Client: The target is a tetratricopeptide repeat-containing protein from Streptomyces, possibly just one domain.

Target sequence: METAVQSCRTAGPGAPAGVRALLYGRLAWAYAAAGNVSETERALNTAEAVLGEAGGVPEPDWATWDGNGLQIMTARCWTELRRPLRAIPVLEDVLARYDDTHARDKSLYLSWLADSYLAAGEIEQAATTADRVLELSAGVASVRPRRRIAPVLQGLSAHRTVPAVAEALDRAGG

Starting nanobody, numbered sequentially like the target: DVQLQASGGGSVQAGGSLRLSCVASQNISNLFAVGWYRQVPGSQRERVALIIRSRPNYAGSVEGRFTISRDNAKNSIYLQMNNLKPEDSAVYYCRAINDSDYWGQGTQVTVSS

This is the structural model for those sequences.
């Protein structure tokens, strides 16, 4: 929390818009991790406003922050804050642009989507999405998607009578 | 609680245009997302276009043909549908998202070949 607030103050208005937006995105995440819905929303809105001042929507670039990075951080924050009705449409939009050649990122974002479906009570969609995470993450070096999906699988265990849940849990066990 | 009233559906020939309107019962400027979904009988509702905060997003099947917009002063959301195809025939529903999920009653769009 303190480090993210300090970074935003230090950068000042003279820094490039992409840098300032990134810092407000980090601030939003710090507030989300602390459970502060109001300040998360303010930080995300500030990041969006900063990107709007640049006058355009740059092509996605993982080296610099842009509108795609803002959508990803938005989804992450609302997933963390247990606001699935906000997270789901953002995640669905982001994932529509990802193919399987980006398996590490896709499997991570699918893990957030599965978590949000579970939080929304969409049990079949959560299970189907969790099963997809397990499939994609089998060939990925990162542990983040697997770590993110474990609590979802635990929550799904209460719904074993749903066929999609039983299938996802069998894949996880096997 | 937000009530949504959709209108502007109708029948057109392929290649034609329609403009859908959705009027909200209260200020839409603070809503997280607003937009349009459609449903063919026997299928799930599918996303057509959403404005998430200020950014419009489109399903691939309608990109370049449909344009979503909103007028906060009129509490209204619009979908301009150009170059309509028979595959676009469906009931179109407006949706508003904040901490709760709100749906309009739908308006029928029929595109004949």
């Amino acid at each position: 929390m303190e480090t993210a607030v300090q970074s935003c103050r230090t950068a000042g208005p003279g820094a490039p818009a992409g840098v300032r937006a990134l810092l407000y995105g980090r601030l939003a995440w710090a507030y989300a991790a602390a459970g502060n819905v109001s300040e998360t929303e303010r930080a995300l809105n500030t990041a969006e406003a900063v990107l709007g001042e640049a006058g355009g929507v740059p092509e996605p670039d993982w080296a610099t922050w842009d509108g795609n990075g803002l959508q990803i951080m938005t989804a992450r924050c609302w997933t963390e804050l247990r606001r699935p009705l906000r997270a789901i449409p953002v995640l669905e939009d982001v994932l529509a642009r990802y193919d399987d050649t980006h398996a590490r990122d896709k499997s991570l974002y699918l893990s957030w989507l599965a978590d949000s479906y579970l939080a929304a009570g969409e049990i079949e969609q959560a299970a189907t999405t969790a099963d997809r995470v397990l499939e994609l993450s089998a060939g990925v070096a990162s542990v983040r998607p697997r770590r993110r999906i474990a609590p979802v699988l635990q929550g799904l265990s209460a719904h074993r009578t749903v066929p999609a849940v039983a299938e996802a849990l069998d894949r996880a066990g096997g | 609680d937000v009530q949504l009233q959709a209108s502007g559906g109708g029948s057109v020939q392929a290649g034609g245009s329609l403009r859908l309107s959705c009027v909200a019962s209260q200020n839409i400027s603070n809503l997280f997302a607003v937009g349009w979904y459609r449903q063919v009988p026997g299928s799930q509702r599918e996303r057509v276009a959403l404005i998430i905060r200020s950014r419009p997003n489109y399903a691939g099947s309608v990109e370049g043909r449909f344009t979503i917009s909103r007028d906060n002063a009129k509490n209204s959301i619009y979908l301009q549908m150009n170059n309509l195809k028979p595959e676009d025939s469906a009931v179109y529903y407006c949706r508003a998202i904040n901490d709760s999920d709100y749906w309009g009653q739908g308006t029928q769009v029929t595109v004949s070949s």

Consultant: All structures and binding effects here are computed rather than measured, so they may be mistaken.

Client: The first step swaps the nanobody's L to M at position 50, R to A at 53 and D to E at 99. What happens?

Consultant: It ranks far lower than the start, with no reliable placement on the target. Originally, in CDR2, L50 grazes target P89 and R53 forms a salt bridge with target E48, while D99 in CDR3 pairs with target R83 and R86. Disturbing those charge pairs may matter, but no swap is isolated.

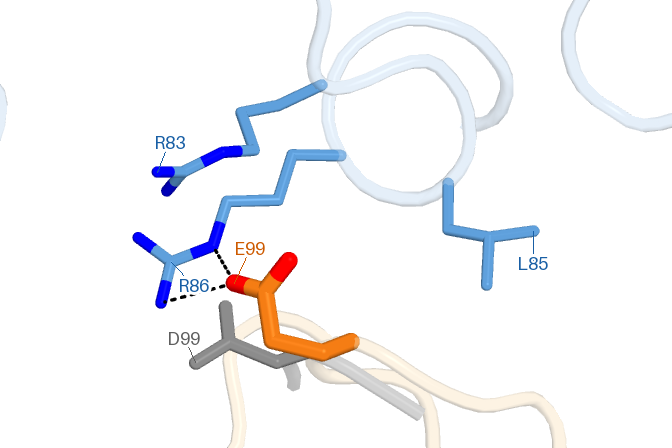
D to E at position 99 near target R83, L85 and R86, with the old side chain gray, the new orange and target residues blue. These views use one predicted model apiece and draw its polar contacts as dashes; the text goes by what most predictions agree on, which may be fewer bonds.

Client: What about R to L at position 55, in CDR2?

Consultant: This ranks higher and becomes the running best. Arginine only brushes target E48, L70 and Q71, whereas leucine packs against E48, probably suiting its hydrocarbon portion. Binder D101 meanwhile loosens from target L85.

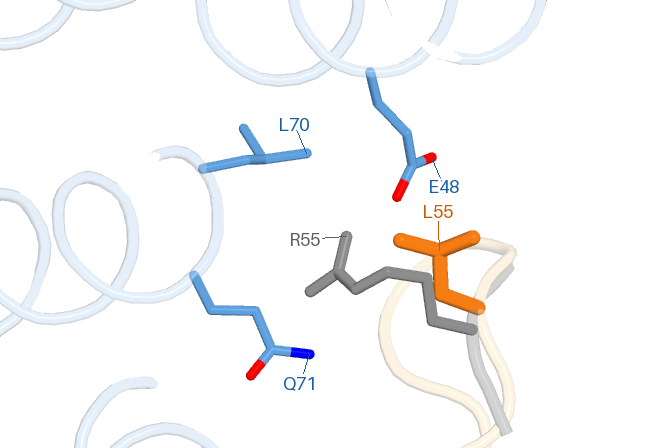
R to L at position 55, with target E48, L70 and Q71.

Client: And R to M at position 53?

Consultant: The modelled interaction gets weaker. Methionine still rests against target E48 but cannot reproduce arginine's salt bridge there or its hydrogen bond to target T74, which likely costs it in this design.

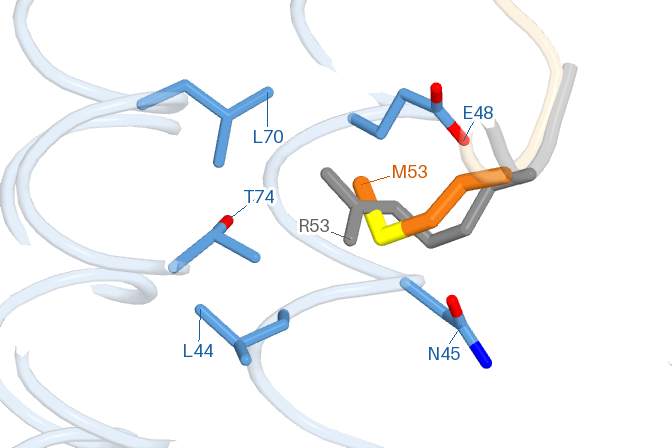
R to M at position 53, near target E48 and T74.

Client: D to I at position 99?

Consultant: The predicted effect is strongly negative, and no dependable binding arrangement emerges. Aspartate bridges target R83 and R86; a nonpolar isoleucine presumably leaves those positive charges without a partner.

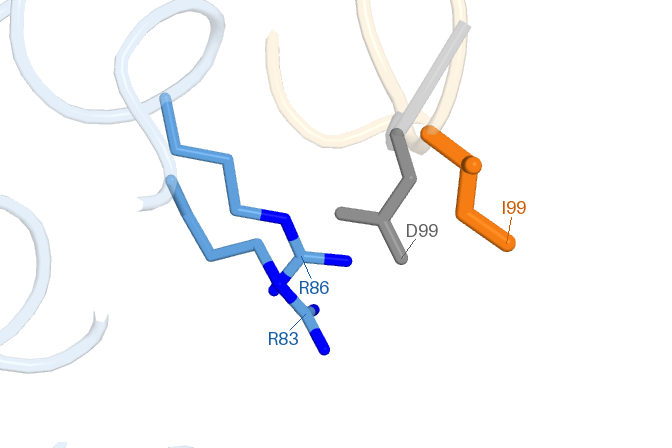
D to I at position 99, beside target R83 and R86.

Client: Suppose we swap L to D at position 50, I to L at 52 and Y to I at 58.

Consultant: That ranks much lower. Position 50 loses its light touch on target P89, position 52 packs on P89 as well as V90, and position 58 makes no lasting contact either way. These small shifts don't explain the drop.

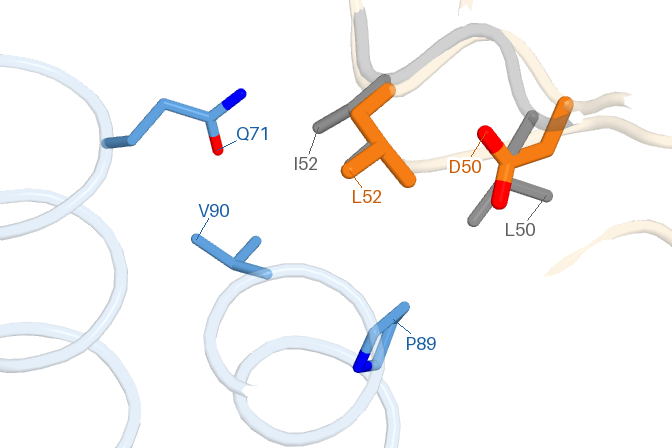
I to L at position 52 and L to D at 50, with target Q71, P89 and V90.

Client: How does D to G at position 101 fare?

Consultant: It is predicted to be helpful and joins L55 in the running best. Both residues merely skim target L85 from CDR3, so contacts don't account for the gain. Shedding a charge beside a nonpolar residue might contribute.

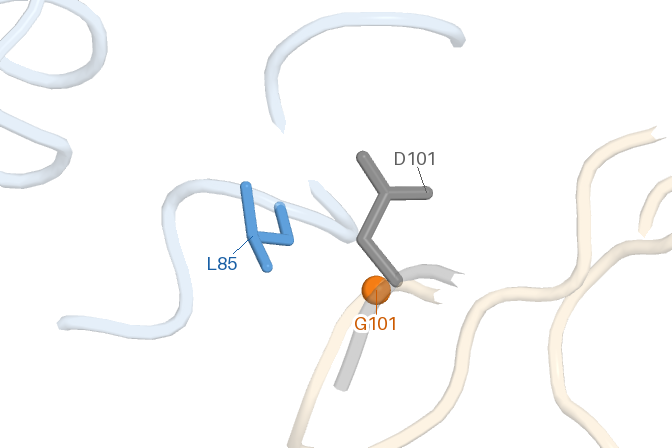
D to G at position 101, beside target L85.

Client: I to L at position 97, in the same loop?

Consultant: The design ranks lower. Isoleucine packs against target L85, but leucine shifts to P89, which binder L50 stops packing against. Both are equally nonpolar, so branching shape probably matters.

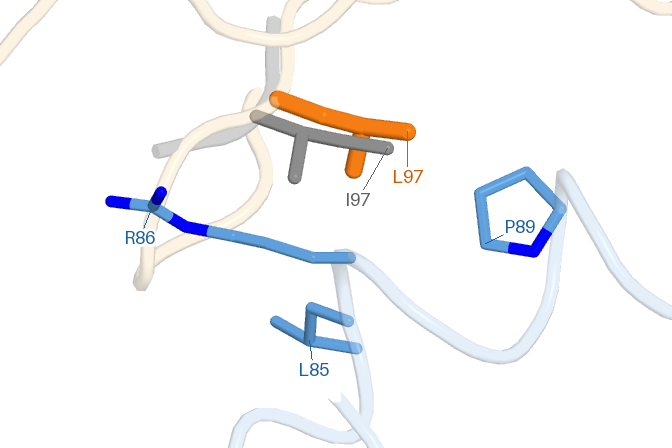
I to L at position 97, with target L85, R86 and P89.

Client: Take F to R at position 32, D to G at 99 and G to N at 101.

Consultant: The combination is predicted to be very harmful, leaving the placement uncertain. It removes the CDR1 ring lying against target T74, W78, R86 and V90, along with D99's salt bridges. Either loss could suffice; position 101 had little contact to lose.

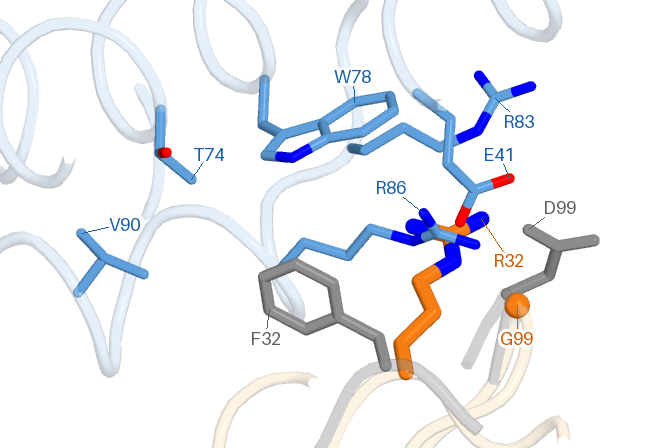
F to R at position 32 and D to G at 99, overlaid on the earlier pose near target W78, R83 and R86.

Client: L to F at position 50, N to E at 57 and N to Q at 98?

Consultant: The modelled interaction gets much weaker. F50 keeps the packing on target P89, and Q98 hydrogen-bonds to target R86 as asparagine did, now through backbone. E57 gains a salt bridge to target R97 but puts negative charge beside target D93. That repulsion is one possible cause, and new bonds from the binder's framework R47 to target P89 and E92 don't rescue the design.

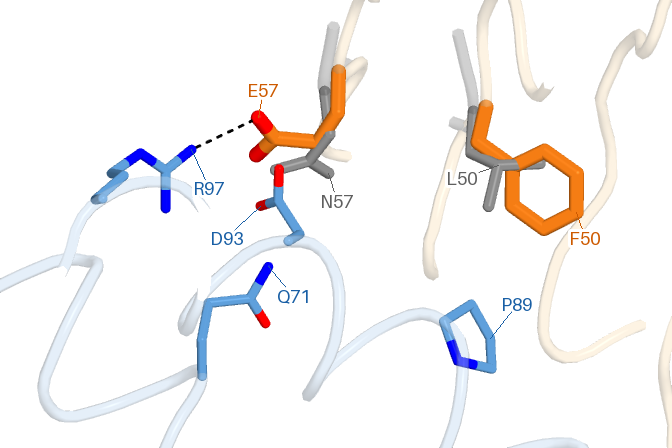
N to E at position 57 and L to F at 50, near target P89, D93 and R97.

Client: What comes of I to Y at position 52, N to T at 57 and D to Q at 99?

Consultant: They rank far lower. Y52 adds a hydrogen bond to target Q71 and T57 stays against target D93, but Q99 trades two salt bridges for a hydrogen bond to target R83. Binder F32 and L55 also lose some packing. The missing charge is a plausible culprit, given the isoleucine result.

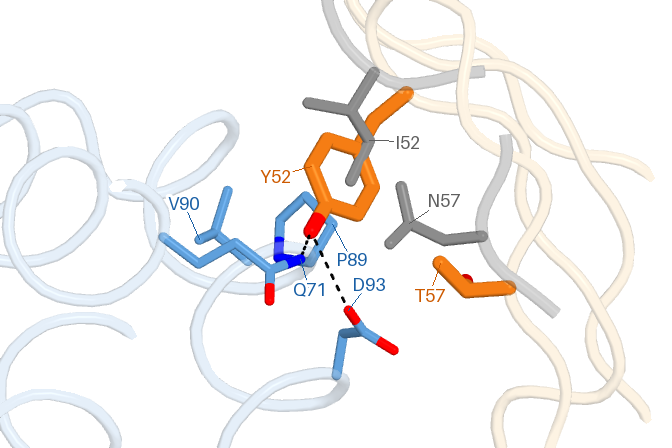
I to Y at position 52 and N to T at 57, near target Q71, V90 and D93.

Client: S to M at position 54, N to E at 98 and S to W at 100?

Consultant: The predicted effect is heavily negative. E98 gains a salt bridge to target R86, while W100, like serine, hardly reaches target L85. M54 gives up serine's hydrogen bonds to target E48, and binder R53 loses its bond to target T74. Those losses may outweigh the new charge pair.

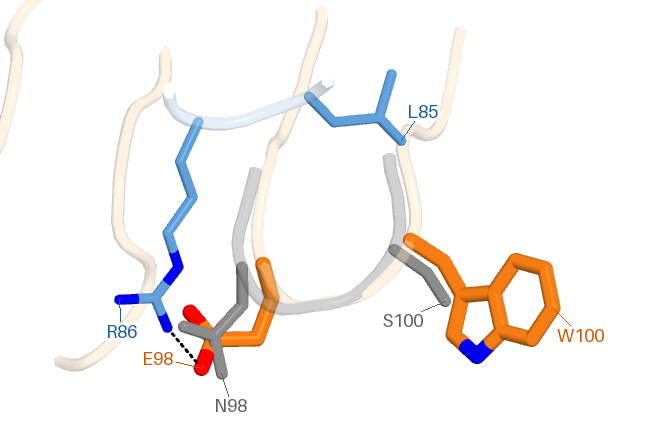
N to E at position 98 and S to W at 100, with target L85 and R86.

Client: And F to W at position 32, N to L at 57 and S to T at 100?

Consultant: Together they are predicted to be harmless, ranking about level, so the running best stays. Tryptophan keeps most of phenylalanine's packing, losing target V90 but hydrogen-bonding to target R86's backbone. L57 still meets target D93, and T100 remains peripheral. Gains and losses elsewhere may cancel.

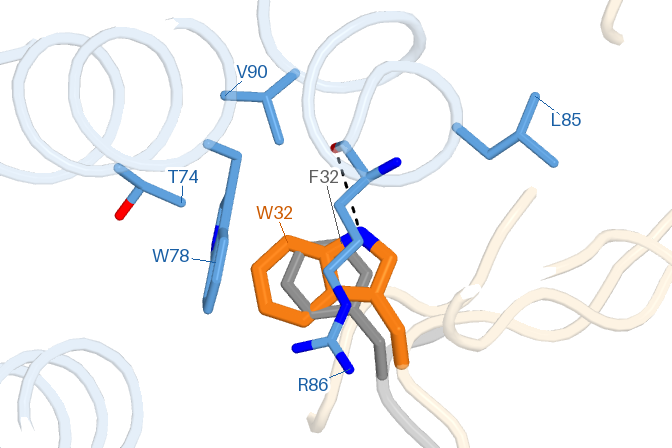
F to W at position 32, among target T74, W78, R86 and V90.

Client: R to F at position 53?

Consultant: It ranks far lower, without a trustworthy pose. Arginine's bonds to target E48, Q71 and T74 are impossible for phenylalanine. Methionine lacks them too yet costs less, so the rigid ring may also fit poorly.

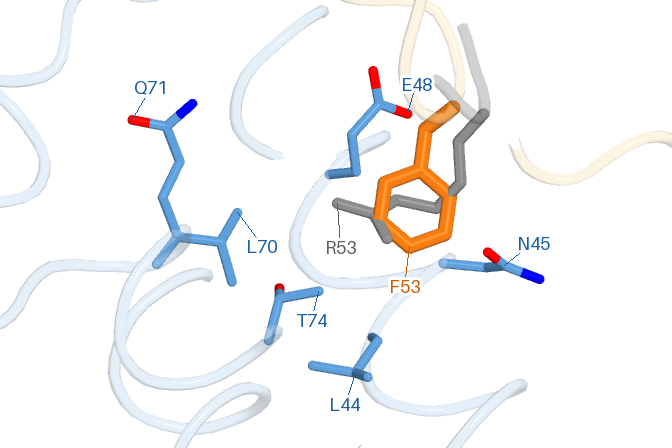
R to F at position 53, near target E48, Q71 and T74.

Client: S to D at position 54?

Consultant: The modelled interaction weakens sharply. Serine hydrogen-bonds to target E48, whereas aspartate holds no stable contact, probably because the two acids repel. Neighbouring binder R53 also loses packing on E48 and its bond to target T74.

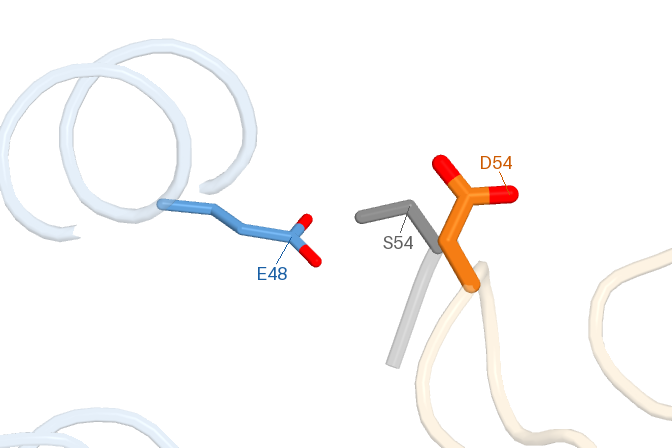
S to D at position 54, beside target E48.

Client: What about L to F at position 31, R to M at 53 and N to V at 57?

Consultant: This ranks higher, and all three enter the running best. Position 31 in CDR1 has no lasting target contact before or after. M53 packs on target E48 without arginine's polar bonds, V57 replaces asparagine against target D93, and binder L55 moves from E48 to target Q71. Since methionine alone ranked lower earlier, context seems to matter, but the contacts don't reveal which swap helps.

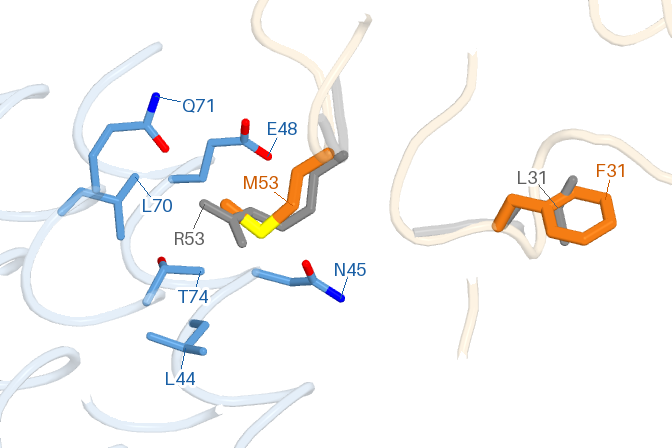
R to M at position 53 and L to F at 31, with target E48, Q71 and T74.

Client: F to W at position 32, L to Q at 55 and N to P at 98?

Consultant: These are predicted to be very harmful, with no convincing placement. Tryptophan was tolerated in other company, so suspicion leans toward losing leucine's packing on target Q71 or asparagine's hydrogen bond to target R86. Proline could also distort CDR3.

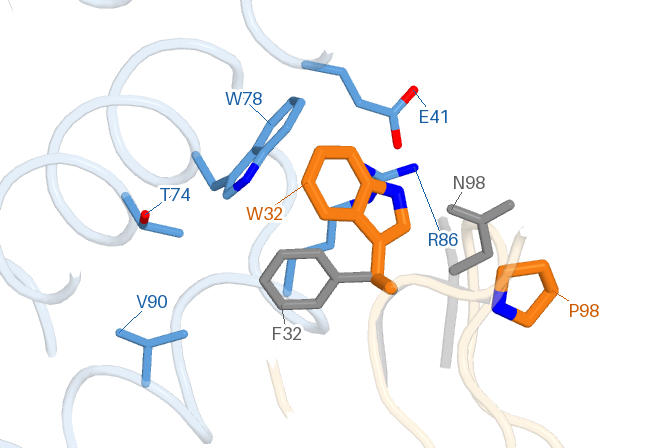
F to W at position 32 and N to P at 98, overlaid on the earlier pose near target W78 and R86.

Client: F to D at position 32?

Consultant: The design ranks much lower and has no credible pose. A small, charged aspartate probably cannot replace the ring's broad packing across target T74, W78, R86 and V90.

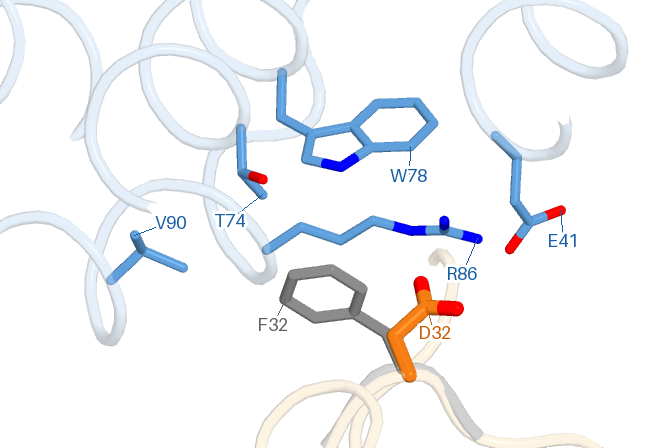
F to D at position 32, overlaid on the earlier pose near target T74, W78, R86 and V90.

Client: F to M at position 32?

Consultant: The predicted effect is strongly negative, and the placement is again unreliable. Methionine is nonpolar but flexible, suggesting that this patch needs a flat aromatic surface as well as hydrophobicity.

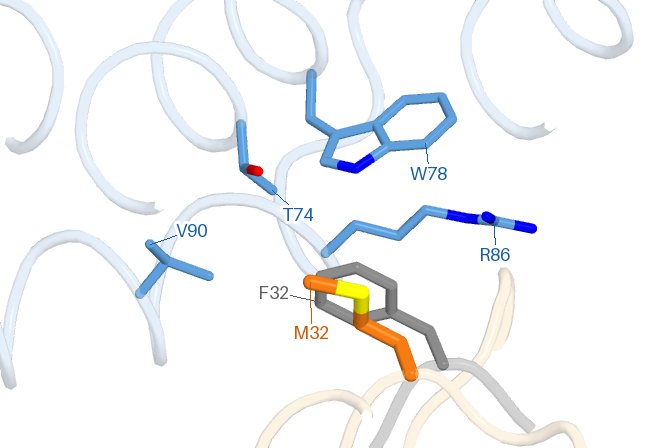
F to M at position 32, with target T74, W78, R86 and V90.

Client: Which design is best overall, and what does this target want?

Consultant: The one carrying F31, M53, L55, V57 and G101 ranks far higher than the start, with a confidently predicted interface.

Final sequence: DVQLQASGGGSVQAGGSLRLSCVASQNISNFFAVGWYRQVPGSQRERVALIIMSLPVYAGSVEGRFTISRDNAKNSIYLQMNNLKPEDSAVYYCRAINDSGYWGQGTQVTVSS

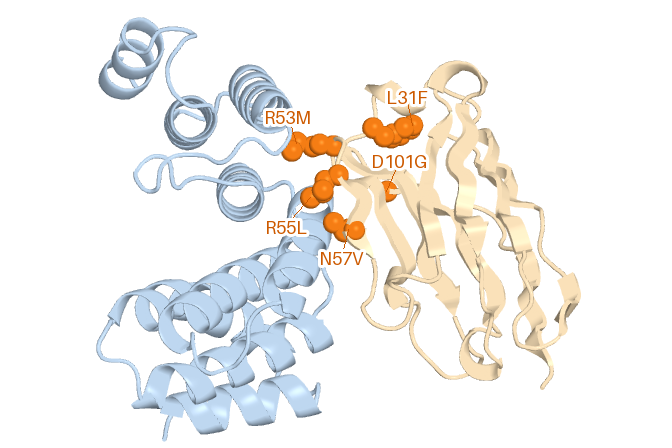
The final complex, with the target pale blue, the nanobody pale orange and side chains that differ from the start as orange spheres.

Consultant: The predictions favor three anchors on the binder: an aromatic ring at 32 against target T74, W78, R86 and V90; aspartate at 99 pairing with target R83 and R86; and a small hydrogen-bonding serine at 54 facing target E48.

Around them, they favor isoleucine at 97 on target L85, leucine at 55 near target Q71 and glycine at 101. The best design also keeps I52 on target P89 and V90 and N98 bonded to target R86, though neither is tested alone. Position 53 takes arginine, or methionine alongside F31 and V57.

The predictions argue against losing the ring at 32 or the charge at 99, placing phenylalanine at 53, and bringing an acid up to target E48 or, less certainly, target D93.